Researcher: The target is a universal stress protein family member from Eubacteriales: MYIKDNIMVCVTQQKTCERLISNGSRLKESFGSELYVIHVVKDGDNFLYDDKEPDALQYLFNISKEAGAELTVLRSDDVVETLKTFAKEKSIGHIVLGEPPKTRKACVIDDLIVSLPQSKFHVIPAN

The starting nanobody, numbered sequentially, is: QWQLVESGGGLVQAGGSLRLSCTASGFISSVRLSGWYRQTAGNEREWVAFIRSSGTINYADSVKGRFTISRDNAKNTVYLQMNSLKPEDTAVYYCATIGPGEPQFTSWGQGTPVTVSS

Co-folded model of the target and the binder:
Amino acid sequence: MYIKDNIMVCVTQQKTCERLISNGSRLKESFGSELYVIHVVKDGDNFLYDDKEPDALQYLFNISKEAGAELTVLRSDDVVETLKTFAKEKSIGHIVLGEPPKTRKACVIDDLIVSLPQSKFHVIPAN
Amino acid sequence: QWQLVESGGGLVQAGGSLRLSCTASGFISSVRLSGWYRQTAGNEREWVAFIRSSGTINYADSVKGRFTISRDNAKNTVYLQMNSLKPEDTAVYYCATIGPGEPQFTSWGQGTPVTVSS
Repeated sequence: MYIKDNIMVCVTQQKTCERLISNGSRLKESFGSELYVIHVVKDGDNFLYDDKEPDALQYLFNISKEAGAELTVLRSDDVVETLKTFAKEKSIGHIVLGEPPKTRKACVIDDLIVSLPQSKFHVIPAN
Repeated sequence: QWQLVESGGGLVQAGGSLRLSCTASGFISSVRLSGWYRQTAGNEREWVAFIRSSGTINYADSVKGRFTISRDNAKNTVYLQMNSLKPEDTAVYYCATIGPGEPQFTSWGQGTPVTVSS
């Protein structure tokens, strides 16, 4: 029949993660595939880039569980390689990301596209 | 539709050279990223060389020092100069672009086969 196209939702900020996961859940329903939520944070950075709640990771776990997603949280200085490895390990065909801030010069999205040319990227606009 | 046409592939002896061309129907200067992939039977496409909109160029480790990517905006063409070819360079070579604002490769060429004999 078909290769399942699993979905990876890459979350970076607490205030956008629910929207990203909701988009991933919609894709899961469409394809009948597995949904993964991943948060990769560099050494020295706060989880979800937000310190307004001391339980930011608990919040992420709860909304991921409600969406039927497996949550993975990793600390790594090589975000692109980590996401690439995860995507290959989980047979990811769809990648959901938030639109990067315009002030950032690094283009993580382009590096991922180059590394995963057969994956489909869903870049969710900022509000 | 936006089209890419590759040319310049063929059969060459090890140590030889080939120059691949990729001509675009749209303005190549307006794309965010353009470059080359290659693929052998039964394997995933692997990237070879890319030019970003910034002008930054990246090469795969396996081709550094042997391959040179360049762009001629007036001719809407991206080139891949391949020198010191090895049998391991045998593959179908594809040109690809990412348009401005696009979240994935928006165009691929049909592929141009390159065979390097020993």

Modeller: All structures and binding outcomes here are computed, not measured.

Researcher: Would you keep the nanobody mutant R32Y/I98W/F105M or drop it?

Modeller: Drop it; predicted binding suffers. Originally, R32 forms a salt bridge with target D110, I98 meets target I113, and F105 lies against target I113, V114 and P117. The mutant cannot be placed reliably, and no single substitution can be blamed.

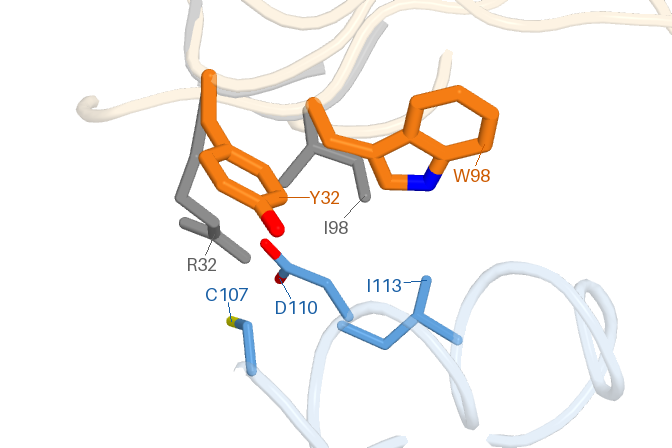
R32Y and I98W on the earlier pose near target C107, D110 and I113, with old side chains gray, new ones orange and target residues blue. Throughout, dashed lines are the polar contacts of just the one model drawn; the discussion ignores those that don't recur across predictions.

Researcher: Is L33G/F50M a stronger binder?

Modeller: No, it is predicted to be much weaker. L33 and F50 both cover target V114. Removing one side chain and the other's ring may dismantle that hydrophobic cover, though the mutant's pose is uncertain.

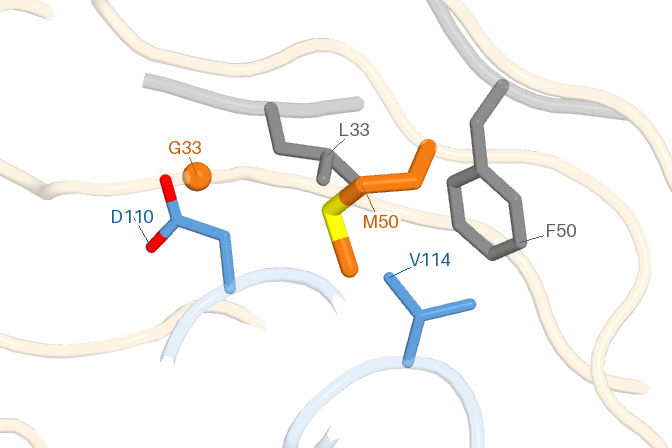
F50M and L33G near target D110 and V114.

Researcher: What is the binding consequence of G99P?

Modeller: None predicted. Neither glycine nor proline at this CDR3 position steadily touches the target. The starting design stays.

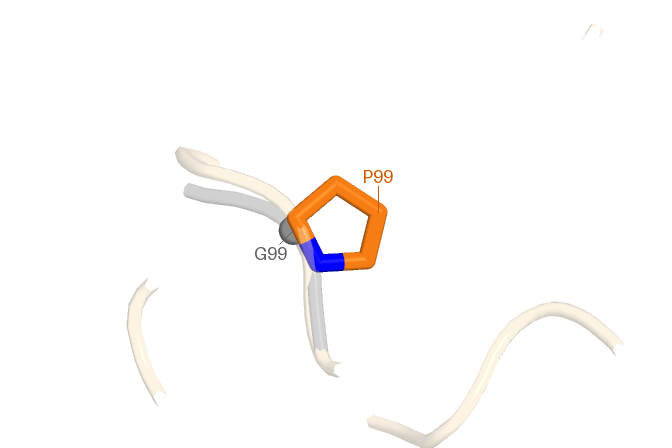
G99P, with no target residue close enough to draw.

Researcher: Keep or drop E102V/F105Q?

Modeller: Keep it; predicted binding improves greatly, making it the best design so far. E102 has no steady partner, whereas valine rests against target H122. Q105 gives up phenylalanine's hydrophobic contacts and only grazes target K120. The pose shifts: binder R32 gains a salt bridge to target E99, and binder R32 and L33 reach target I113. That repositioning may explain the gain, but neither substitution can be credited alone.

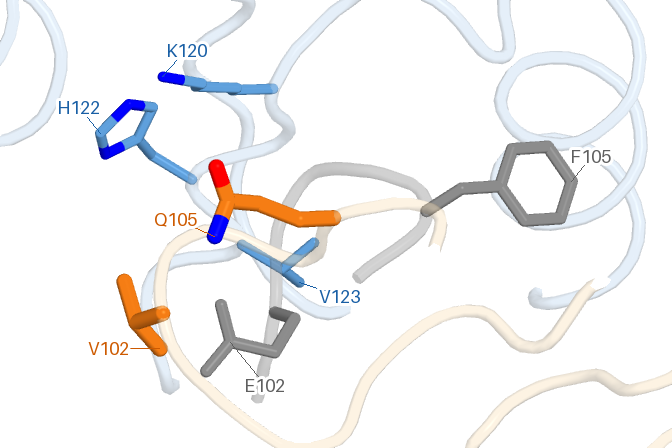
F105Q and E102V near target K120, H122 and V123, with the old binder on the new pose.

Researcher: Does adding N58S/V102T/Q105I strengthen binding?

Modeller: No, modelled binding weakens. The more polar T102 loses target H122, I105 meets target P117, and position 58 still has no steady contact. Some contacts appear elsewhere, but binder R32 and L33 lose those just gained, which may matter more.

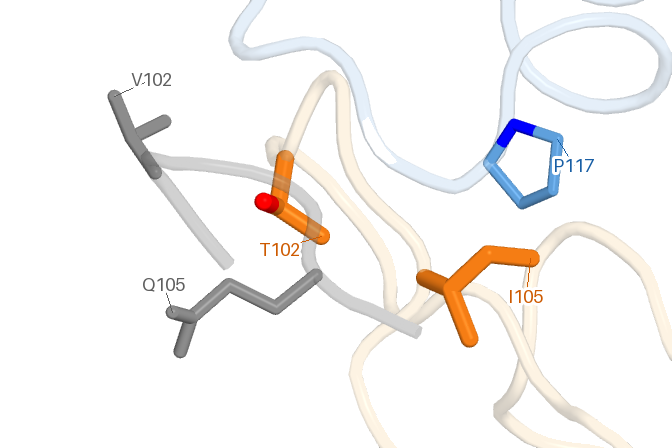
Q105I and V102T near target P117, with the old binder on the new pose.

Researcher: Briefly, what follows from R32F/R52Y?

Modeller: A steep predicted decline. R32 pairs with target E99 and D110, and R52 with target D110 and D111. Neutral rings cannot form those salt bridges, which may be why no dependable pose emerges.

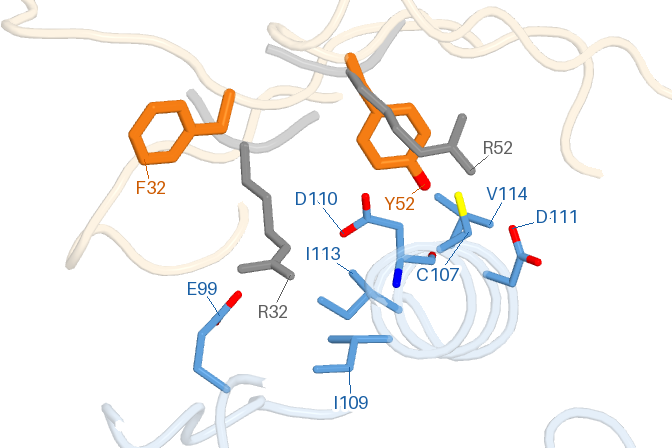
R52Y and R32F on the earlier pose near target E99, D110 and D111.

Researcher: Would you keep R52Y alone?

Modeller: Either way; predicted binding hardly shifts, so R52 stays. Tyrosine lies against target D110 and D111 and hydrogen-bonds to D111, while binder S53 gains a hydrogen bond to target D110. These apparently compensate for the salt bridges, pointing to R32F as the main problem in the previous pair.

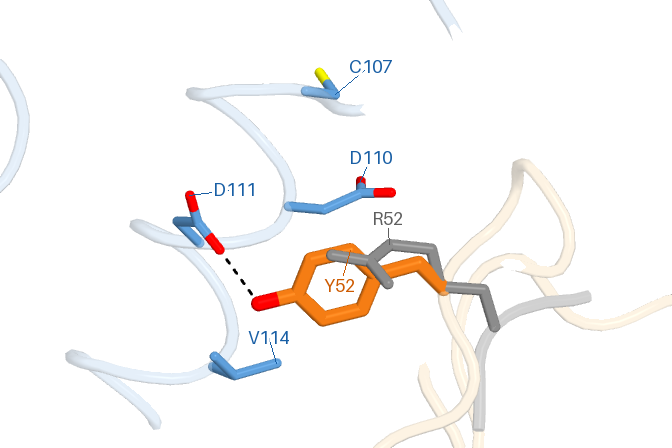
R52Y near target C107, D110, D111 and V114.

Researcher: Is F50K a stronger binder?

Modeller: No, far weaker in the prediction, with no reliable pose. Phenylalanine sits against target V114, and a charged, flexible lysine probably suits that nonpolar surface poorly.

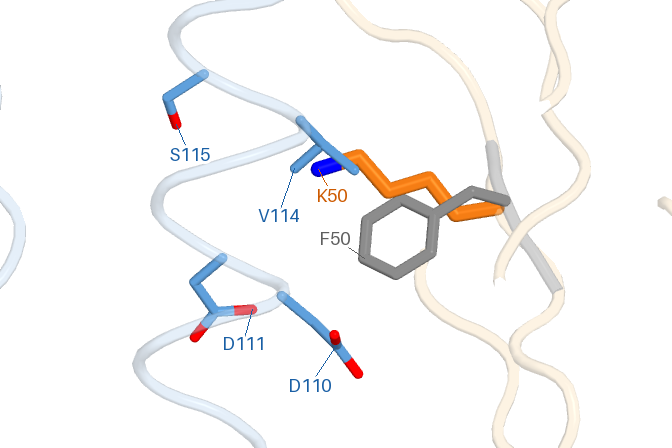
F50K on the earlier pose near target D110, D111, V114 and S115.

Researcher: A verdict on T106N?

Modeller: Decline, as computed. Threonine and asparagine both hydrogen-bond to the backbone of target P117, so the contacts don't explain it.

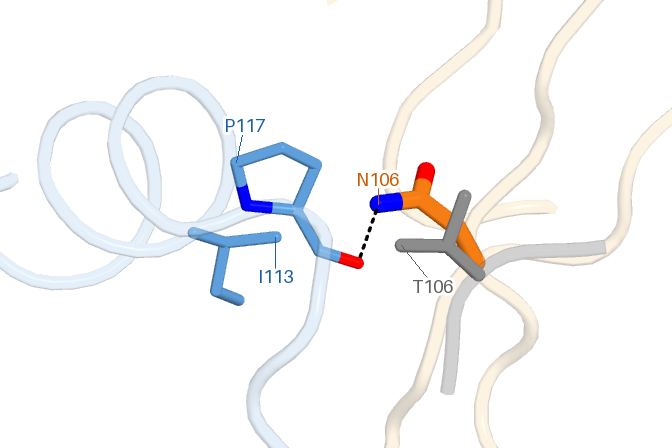
T106N near target I113 and P117.

Researcher: Keep or drop I98L/V102I/P103N?

Modeller: Drop it; predicted binding suffers badly. L98 still meets target I113, but I102 moves from target H122 to V123. N103 trades proline's contacts with target K120 and H122 for a hydrogen bond to the V123 backbone. Binder R32 also loses target E99 and I113. Together, the substitutions may seat CDR3 less favorably along the target's strand.

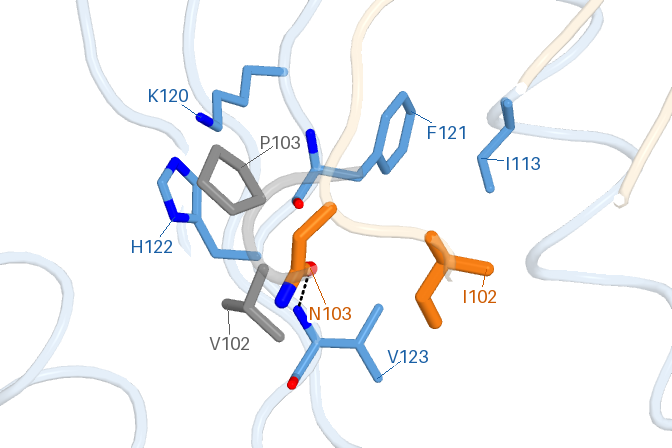
P103N and V102I near target K120, H122 and V123.

Researcher: Does R32L/L33V/R52Y bind more strongly?

Modeller: No, it is expected to bind far more weakly, and its placement is uncertain. Both arginines lose their charge, and position 33, which touches target D110, I113 and V114, gets shorter. Since R52Y alone is tolerated, suspicion falls on the other two substitutions.

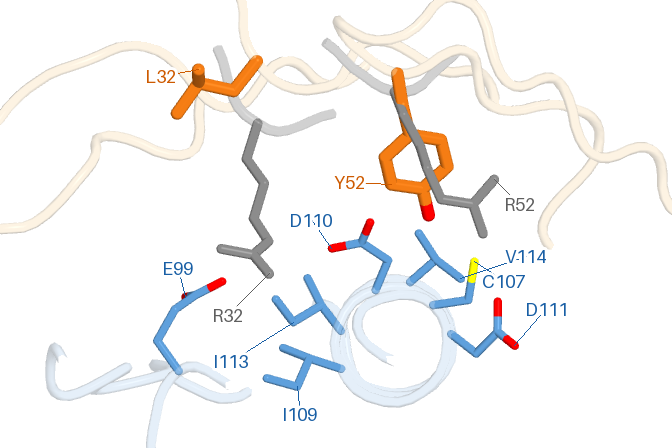
R52Y and R32L on the earlier pose near target E99, D110 and D111.

Researcher: How would you sum up N58S alone?

Modeller: Predicted improvement, so it joins E102V/F105Q in the best design so far. Neither side chain steadily touches the target, leaving the gain unexplained. It does suggest that the earlier N58S/V102T/Q105I mutant suffers from its CDR3 substitutions.

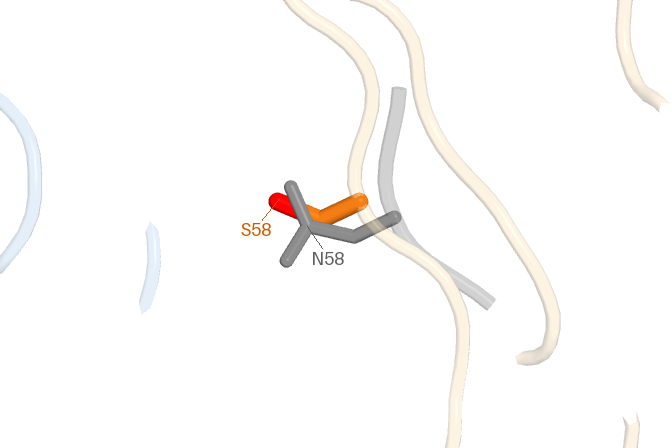
N58S, with no target residue close enough to draw.

Researcher: Would you keep L33G/V102W?

Modeller: Either way; computed binding is about the same, so it isn't carried forward. Glycine loses leucine's contacts with target D110, I113 and V114, while tryptophan leaves target H122 to span I109, I113, F121 and V123. The pose shifts, breaking binder R32's salt bridges and moving binder E44 from target K88 to K4. The large ring's hydrophobic contacts may offset the losses.

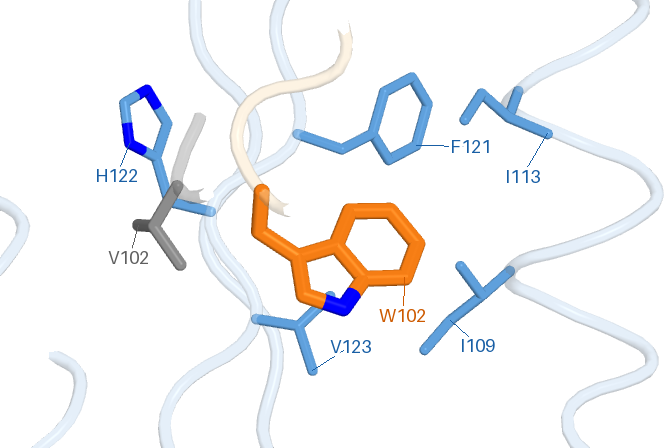
V102W near target I109, I113, F121, H122 and V123.

Researcher: Is R52N/T106I stronger?

Modeller: No, it is predicted to be weaker. N52 replaces the salt bridges to target D110 and D111 with a hydrogen bond to D110. I106, lacking a hydroxyl, loses the hydrogen bond to target P117 and merely brushes it. Binder E44 also loses target K88. Any of these polar losses could contribute.

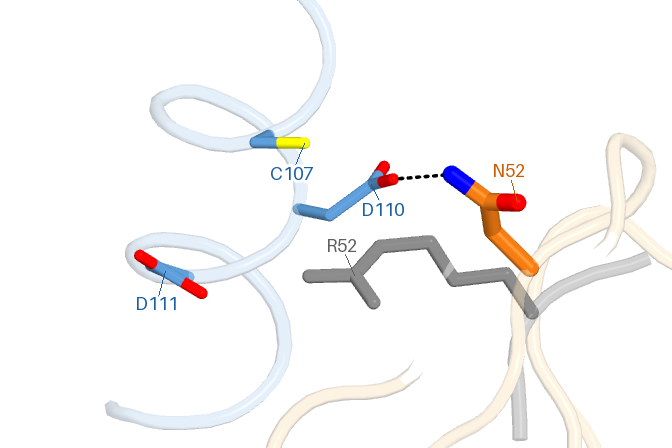
R52N near target C107, D110 and D111.

Researcher: L33I/R52K?

Modeller: Decline, by prediction. I33 keeps leucine's partners. K52 still touches target D110 but forms neither salt bridge, and binder Q104 loses its packing against target F121. Charge alone may not replace arginine's broad hydrogen-bonding group, although R52K isn't isolated here.

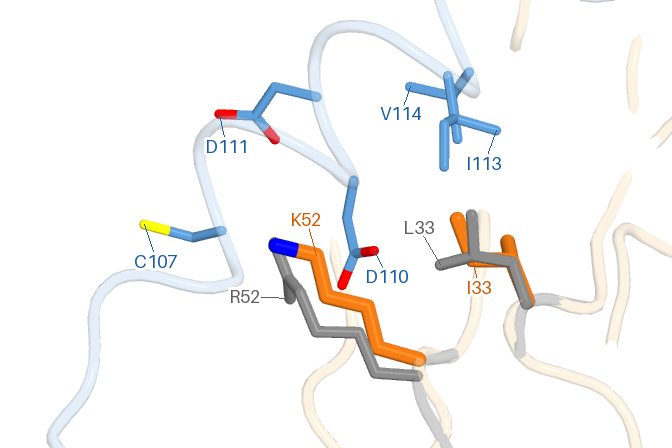
L33I and R52K near target D110, D111, I113 and V114.

Researcher: Keep or drop T56S/I98P/Q104L?

Modeller: Keep it; predicted binding improves. Position 56 has no steady contact before or after. P98 retains target I113, and L104 retains both the packing and the backbone-to-backbone hydrogen bond with target F121. Binder R32 gains target I109, and binder T106 settles against target P117. However, binder R32 and L33 lose target I113, and binder V102 loses target H122. Proline may stiffen the loop, and leucine may suit the aromatic neighbor, but their contributions can't be separated.

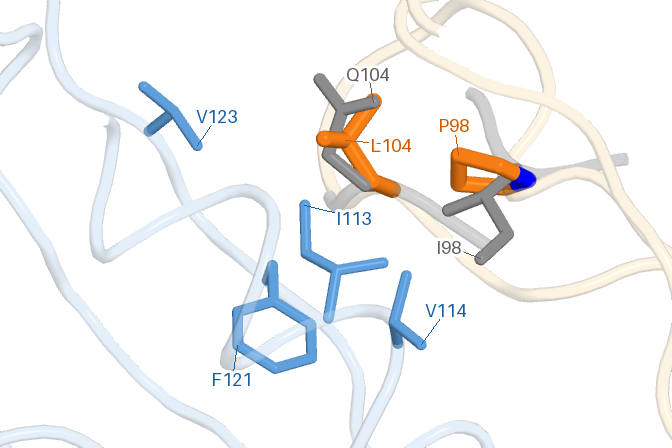
Q104L and I98P near target I113, V114, F121 and V123.

Researcher: Which design is best overall?

Modeller: That one, predicted to bind far better than the start, with a confidently modelled interface. It carries T56S, N58S, I98P, E102V, Q104L and F105Q: QWQLVESGGGLVQAGGSLRLSCTASGFISSVRLSGWYRQTAGNEREWVAFIRSSGSISYADSVKGRFTISRDNAKNTVYLQMNSLKPEDTAVYYCATPGPGVPLQTSWGQGTPVTVSS

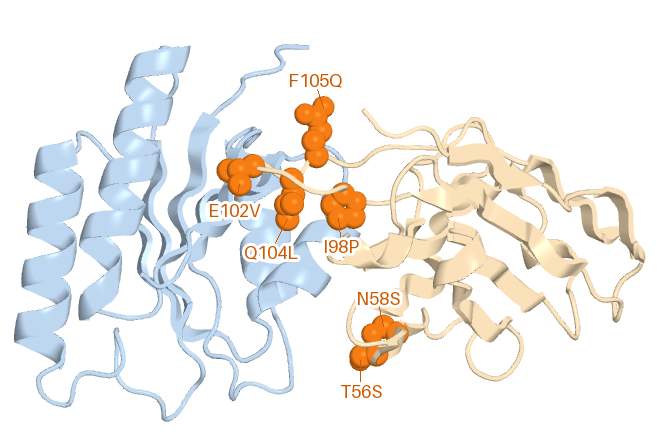
The final complex, target pale blue and binder pale orange, with side chains that differ from the start as orange spheres.

Researcher: What does this target want from a binder?

Modeller: The predictions favor arginine at binder position 32, facing target E99 and D110. Position 52 does best when it engages both target D110 and D111, as arginine or tyrosine does. Target V114 suits hydrophobic cover from binder L33, W47 and F50. Target P117 is held by binder Y37, T106 and W108, while binder E44 pairs with target K88.

In CDR3, the favored combination is P98 against target I113, then V102, P103, L104 and Q105, the last three following the target's K120–H122 strand.

The predictions argue against lysine at binder position 50 and asparagine at 106. Less certainly, because those substitutions come in groups, they also discourage replacing binder R32 or P103.